Mutational analysis of a minibinder against a phage head-tail adaptor

The target was a phage head-tail adaptor from Alphaproteobacteria, with the sequence: MARITANDLRDRVSFEKREEVDDGYGNTVGMWVAQFERDACILPSKGGETVIASRLQEVQPALIIVRFDAETTTITAEWRLIEVRSGTIYNISTSADMERRGRFITMLCEAGVAT

The starting design was a 70-residue minibinder: SPYYSEIEKEAVQALVDIVRKLLDNAPGKISLRTIKQMLKMLNQYRPYIEENGYEEIIKRLKELKKEKEQ

Backbone model:
Amino acid sequence: MARITANDLRDRVSFEKREEVDDGYGNTVGMWVAQFERDACILPSKGGETVIASRLQEVQPALIIVRFDAETTTITAEWRLIEVRSGTIYNISTSADMERRGRFITMLCEAGVAT
Amino acid sequence: SPYYSEIEKEAVQALVDIVRKLLDNAPGKISLRTIKQMLKMLNQYRPYIEENGYEEIIKRLKELKKEKEQ
């Protein structure tokens, strides 16, 4: 089985956490607040051999992989991420340590949903 | 690309492991939306999943989906 290495992380993603902030009028509003960026692998890759027809405007699932570190361990399903190059927004459904050795985090994500 | 094919296999195995772990330990915590997402992703990557593993988790996910739709 081939191992994922840092060279496999060819995309860039920005992680954002939903936070309640004061709107200046005594109310609180939810805002997406940037936490950190990481190199990532996003599957299926754009323009790759995978053919996925999203012509019905359905939510598109993706697997997104980043390095395991002190910050990425804090990611939860309440966060979202943005692919920096395209601006594509992904919601995070679940995450897990791929190899149980604390090297990578694999996330099941959905593109095109702002919730 | 042979490079992306290998990483897809590893990522899909991670997905299978995630699904199996959730089904074994916390099936009640999987929302209907997440079940549908898992089914869609597993179907998309079916060629990268061993047939026995695929059939097992698909059957379990479909059963759970029916339970949550009632």
């Amino acid at each position: 089985m081939a191992r994922i290495t840092a060279n496999d992380l060819r995309d860039r993603v920005s992680f954002e956490k939903r936070e309640e902030v004061d709107d200046g009028y005594g109310n609180t509003v939810g805002m997406w607040v940037a936490q950190f960026e990481r190199d990532a692998c996003i599957l299926p890759s754009k323009g790759g051999e995978t053919v996925i027809a999203s012509r019905l405007q359905e939510v598109q699932p993706a697997l997104i992989i980043v390095r395991f570190d002190a910050e990425t361990t804090t990611i939860t399903a309440e966060w979202r991420l943005i692919e920096v190059r395209s601006g594509t927004i992904y919601n995070i459904s679940t995450s897990a340590d791929m190899e149980r050795r604390g090297r990578f985090i694999t996330m099941l994500c959905e593109a095109g949903v702002a919730t | 690309s042979p490079y992306y094919s290998e990483i897809e296999k590893e990522a899909v195995q991670a997905l299978v492991d995630i699904v199996r772990k959730l089904l074994d330990n916390a099936p009640g915590k999987i929302s209907l939306r997440t079940i549908k997402q898992m089914l869609k992703m597993l179907n998309q990557y079916r060629p990268y999943i061993e047939e026995n593993g695929y059939e097992e988790i698909i059957k379990r996910l479909k059963e759970l989906k029916k339970e949550k739709e009632q």

All structures and outcomes were computed, so the rankings express the predicted quality of the interface and were never tested by experiment.

The first candidate changed alanine 14 to glycine in binder helix 1, where the alanine lay against target Thr106. It ranked worse than the starting design, which remained the incumbent. No reliable pose emerged, but glycine probably cost both a small packing surface and some helix stability.

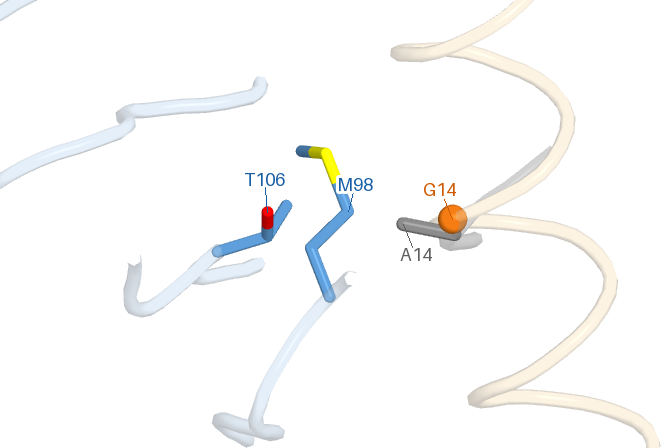
Alanine 14 to glycine, overlaid on the earlier pose, with the old side chain gray, the new residue orange and target Met98 and Thr106 blue. Dashes in these pictures mark polar contacts in a single prediction; the text counts only contacts that most of the models share.

In helix 2, mutating glutamine 44 to tryptophan replaced a residue that only grazed target Pro44 and Thr50. The modelled interface deteriorated sharply. The binder could not be placed with confidence, perhaps because this site could not accommodate a bulky ring.

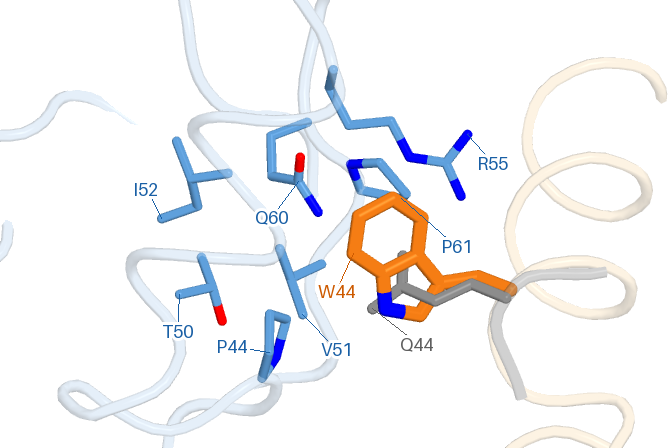
Glutamine 44 to tryptophan, near target Pro44, Thr50 and Pro61.

Glutamate 8 to glutamine altered a helix 1 residue that rested on target Leu43. This candidate ranked worse, and its pose was uncertain. Since glutamine is similar in size, the lost charge may have mattered, although the glutamate had shown no salt bridge to the target.

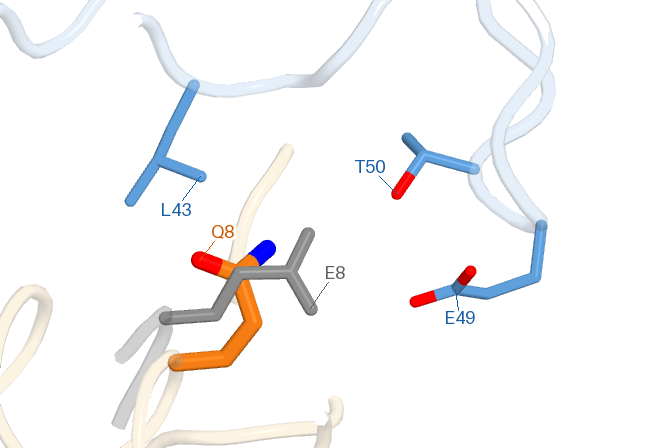
Glutamate 8 to glutamine, overlaid on the earlier pose beside target Leu43, Glu49 and Thr50.

The next mutation was arginine 33 to lysine in helix 2, where the arginine formed a salt bridge with target Glu110 and touched Val113. The ranking hardly moved, and the incumbent stayed. Lysine kept the bridge without the valine contact, suggesting that charge was the more important feature.

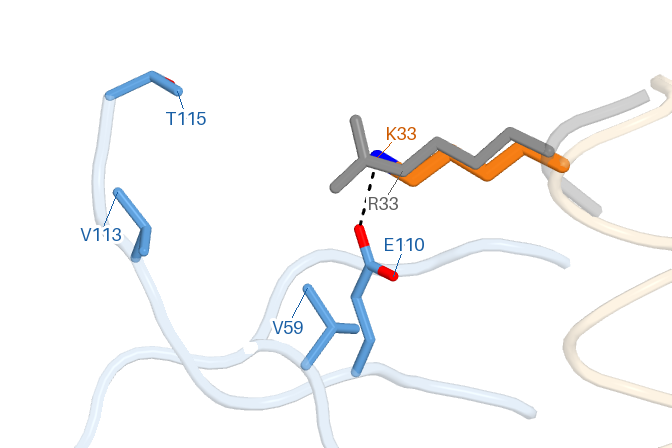
Arginine 33 to lysine, with target Glu110 and Val113.

Glutamate 8 to leucine made the binder's neighbour of target Leu43 hydrophobic. The modelled interface deteriorated, leaving no dependable pose. Two leucines might have packed well together, but the result again pointed to a role for the acidic group.

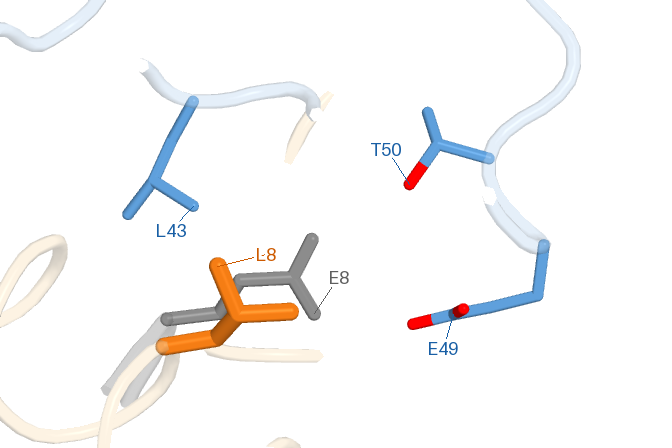
Glutamate 8 to leucine, superimposed on the earlier pose near target Leu43.

One candidate combined glutamate 8 to methionine with glutamine 44 to isoleucine, replacing the contact with target Leu43 and the light touch on Pro44 and Thr50. It ranked far worse and could not be positioned reliably. Both mutations exchanged polar groups for hydrophobic ones, and their effects could not be separated.

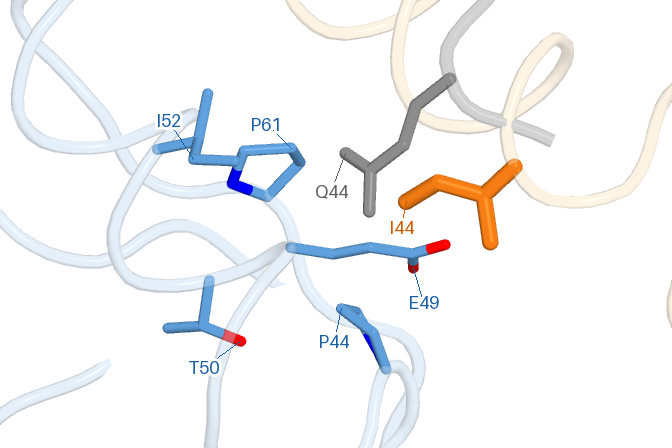
Glutamine 44 to isoleucine, near target Pro44, Thr50 and Ile52.

Isoleucine 7 to methionine was paired with glutamine 44 to phenylalanine. The helix 1 isoleucine had nestled against target Ile4, Asp8 and Cys41, while the glutamine skimmed Pro44 and Thr50. The modelled interface deteriorated greatly, with no trustworthy pose. The tryptophan result made the aromatic ring a plausible cause, though methionine may have contributed.

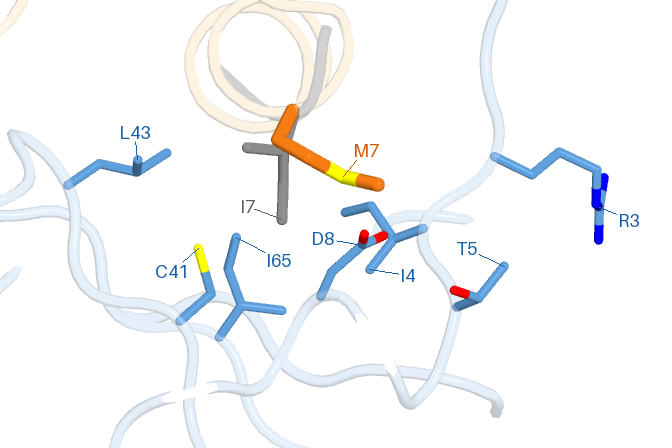
Isoleucine 7 to methionine, overlaid on the earlier pose with target Ile4, Asp8 and Cys41.

Glutamate 8 to arginine, beside target Leu43, came together with glutamine 37 to tyrosine. This helix 2 glutamine had hydrogen-bonded to target Ser93 and the Cys109 backbone, and leaned on Glu110. The pair ranked far worse, and its placement was unresolved. Charge reversal, a large ring in place of the amide, or both could have been responsible.

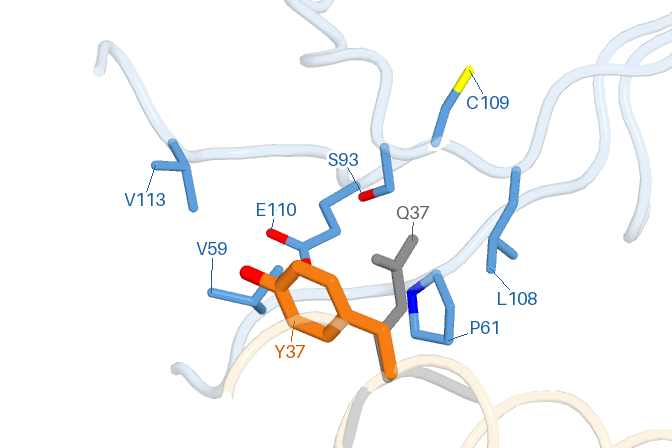
Glutamine 37 to tyrosine, overlaid on the earlier pose with target Ser93, Cys109 and Glu110.

Glutamate 10 to arginine reversed the charge of a helix 1 residue lying against target Ile4. The candidate ranked worse. Without a credible pose, an unfavourable positive charge or the extra length remained only possible explanations.

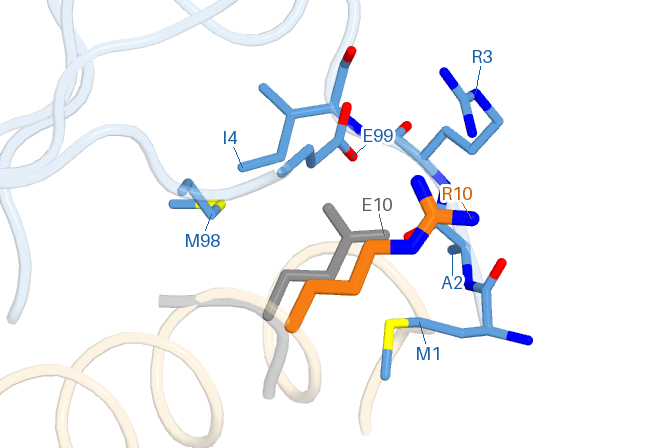
Glutamate 10 to arginine, superimposed on the earlier pose near target Arg3 and Ile4.

Glutamine 37 to glutamate changed the amide that bonded to target Ser93 and the Cys109 backbone. The modelled interface deteriorated, and the binder's position became uncertain. A carboxylate cannot donate hydrogen bonds, and it may also have been repelled by target Glu110.

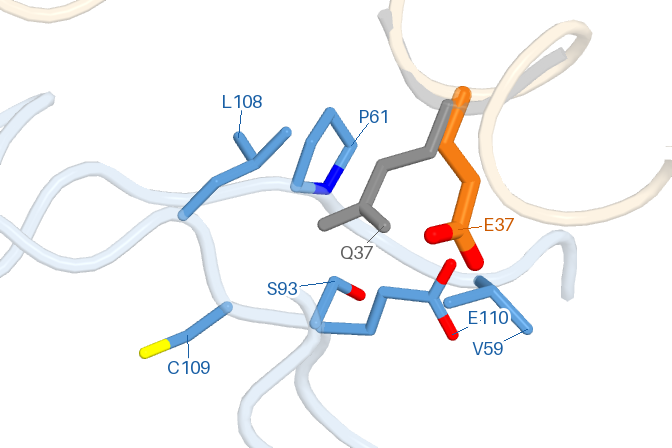
Glutamine 37 to glutamate, overlaid on the earlier pose beside target Ser93, Cys109 and Glu110.

Glutamate 56 to aspartate shortened a helix 3 side chain that had no persistent contact with the target. This candidate ranked far better and became the incumbent. Aspartate made no lasting contact either, and binder Gln37 lost its hydrogen bond to target Ser93, so the contacts did not explain the gain.

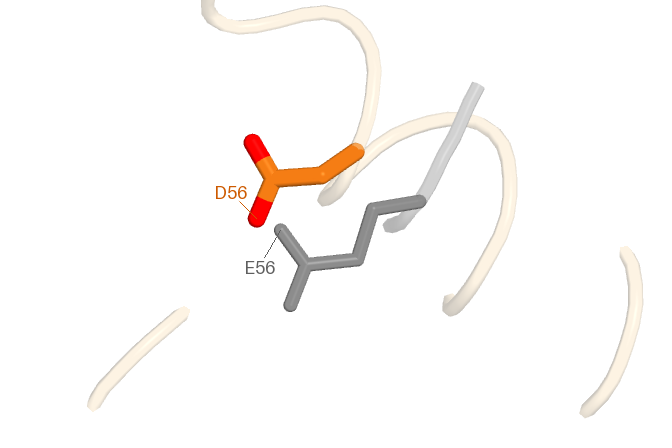
Glutamate 56 to aspartate, with no target residue close enough to be drawn.

On this background, lysine 40 to isoleucine was combined with glutamine 44 to aspartate, both in helix 2. The lysine had formed a salt bridge with target Glu58 and touched Pro61, while the glutamine brushed Pro44. The modelled interface improved, and both mutations were carried forward. Binder Ile40 kept the proline contact without the bridge, and Asp44 settled against target Ser45 and Lys46, hydrogen-bonding to the latter's backbone. Binder Gln37 gained hydrogen bonds to target Ser93 and Glu110 and a contact with Leu108, which binder Met41 no longer touched. A short hydrogen-bond acceptor plausibly suited the target loop, and a hydrophobic side chain the proline, but neither mutation was tested alone.

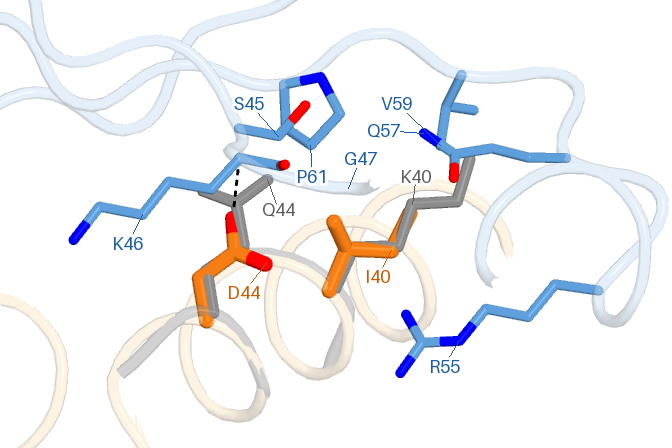
Lysine 40 to isoleucine and glutamine 44 to aspartate, with the old binder overlaid on the new pose near target Ser45, Lys46 and Pro61.

Lysine 21 to tyrosine changed a helix 1 residue with no stable target partner. The ranking was essentially unchanged, and the mutation was not kept. Tyrosine reached target Met98, but this apparently peripheral contact added little.

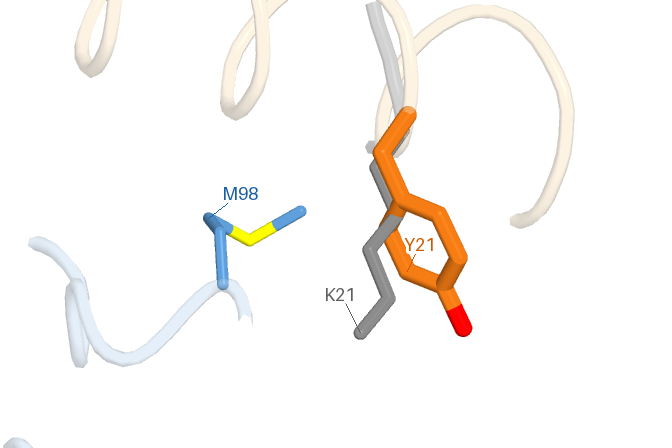
Lysine 21 to tyrosine, beside target Met98.

Glutamine 37 to methionine replaced a residue that now touched target Val59, Pro61 and Leu108 and hydrogen-bonded to Ser93 and Glu110. The candidate ranked about level with the incumbent, which was retained. Methionine lay against all these residues and Cys109, while binder Ile18 lost contact with target Ala96. Packing by a flexible, uncharged chain seemed to compensate for the missing hydrogen bonds.

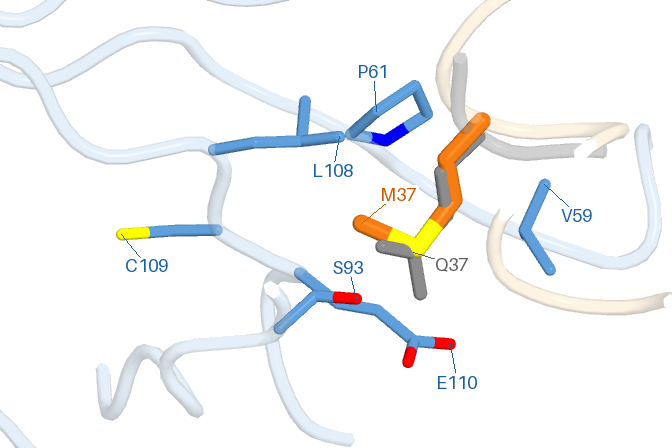
Glutamine 37 to methionine, among target Val59, Pro61, Ser93, Leu108 and Glu110.

Lysine 36 to arginine affected a helix 2 position that did not consistently reach the target. The modelled interface held steady, and the incumbent stood. Arginine preserved the charge and likewise found no regular partner, which probably explained the neutral result.

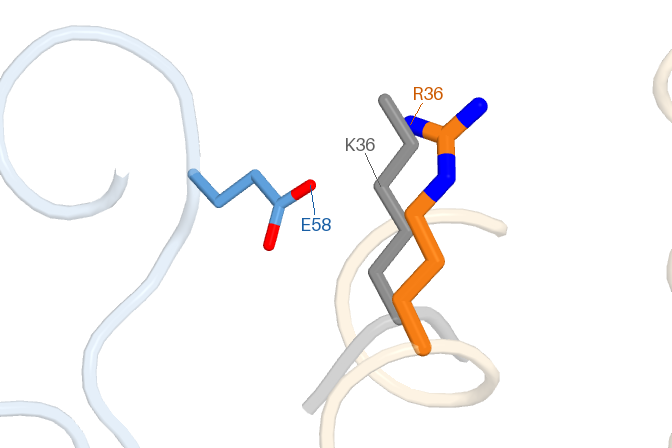
Lysine 36 to arginine, near target Glu58.

Isoleucine 7 to threonine was tried with alanine 14 to phenylalanine. In the incumbent, the isoleucine contacted target Ile4, Asp8, Cys41 and Ile65, and the alanine Met98 and Thr106. The candidate ranked far worse. Threonine hydrogen-bonded to target Asp8 but lost the other partners, phenylalanine kept only Thr106, and binder Ala11 parted from target Ile65. Reduced hydrophobic packing, a ring wedging helix 1 away, or both may have caused the decline.

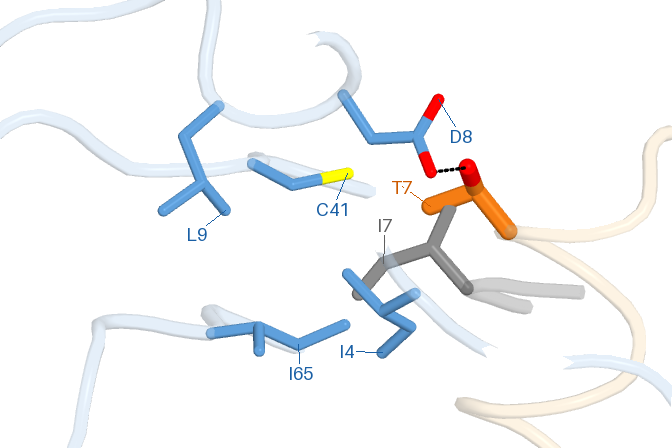
Isoleucine 7 to threonine, with target Ile4, Asp8, Cys41 and Ile65.

Glutamate 10 to glutamine neutralised a residue that, in this incumbent, touched target Ile4 and Phe104 and formed a salt bridge with Arg100. There was little change in rank, and glutamate was retained. Only the contact with target Ile4 survived, so the bridge appeared dispensable, even though arginine had fared worse here earlier.

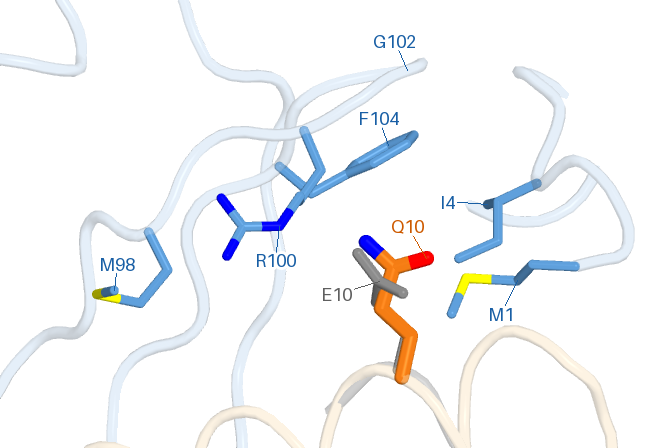
Glutamate 10 to glutamine, near target Ile4, Arg100 and Phe104.

Isoleucine 7 to leucine accompanied isoleucine 18 to valine, both in helix 1. The former isoleucine had met target Ile4, Asp8, Cys41 and Ile65, and the latter Thr94 and Ala96. The modelled interface was comparable, leaving the incumbent in place. Leucine lost only target Ile65, while valine kept Ala96 and exchanged Thr94 for Met98. Preserving aliphatic character probably made the pair tolerable.

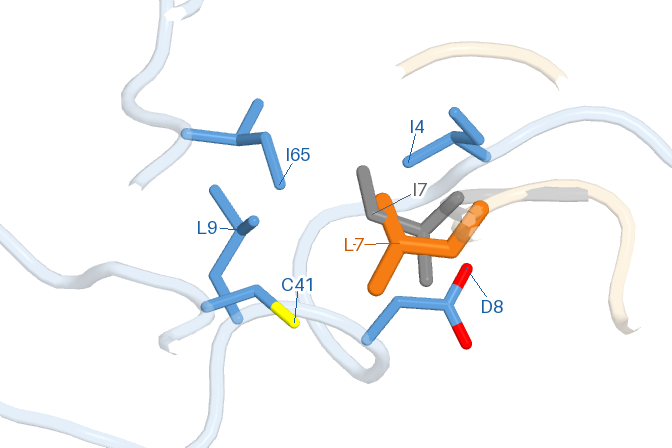
Isoleucine 7 to leucine, among target Ile4, Asp8, Cys41 and Ile65.

The best design overall carried lysine 40 to isoleucine, glutamine 44 to aspartate and glutamate 56 to aspartate. It ranked far better than the start and had a confidently predicted interface. Its sequence was: SPYYSEIEKEAVQALVDIVRKLLDNAPGKISLRTIKQMLIMLNDYRPYIEENGYEDIIKRLKELKKEKEQ

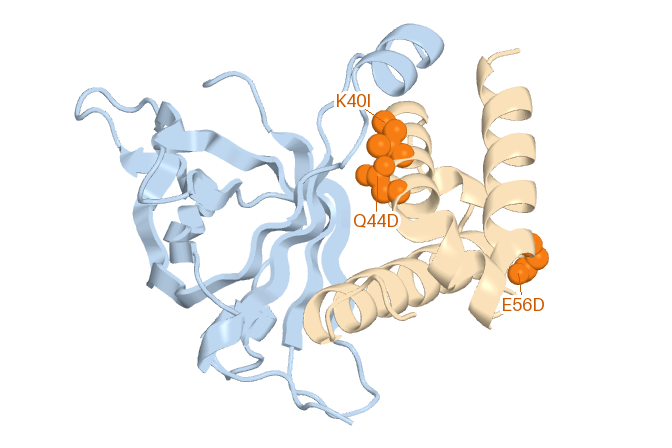
The final complex, with the target pale blue, the binder pale orange and the side chains that differ from the start as orange spheres.

Taken together, the predictions favoured an interface carried by two binder helices. Along helix 1, Ile7, Ala11, Ala14, Leu15 and Ile18 covered a largely nonpolar target surface that included Ile4, Cys41, Leu63, Ile65, Ala96 and Met98. The preferred residues were a branched aliphatic one at position 7, glutamate at 8, glutamate or glutamine at 10, and alanine at 14. Along helix 2, the predictions supported a positive charge at 33 facing target Glu110, glutamine or methionine at 37, and the combination of Ile40 on target Pro61 with Asp44 at the target Lys46 backbone. Binder Met41, never varied, lay across target Pro61 to Leu63. Aspartate at binder position 56 was strongly favoured, for no reason evident from the contacts.

The predictions argued against glycine at binder position 14, replacement of Glu8, arginine at 10, glutamate at 37 and tryptophan at 44. Other hydrophobic residues at 44, methionine or threonine at 7, phenylalanine at 14 and tyrosine at 37 also warranted caution, although each was seen only alongside a second mutation.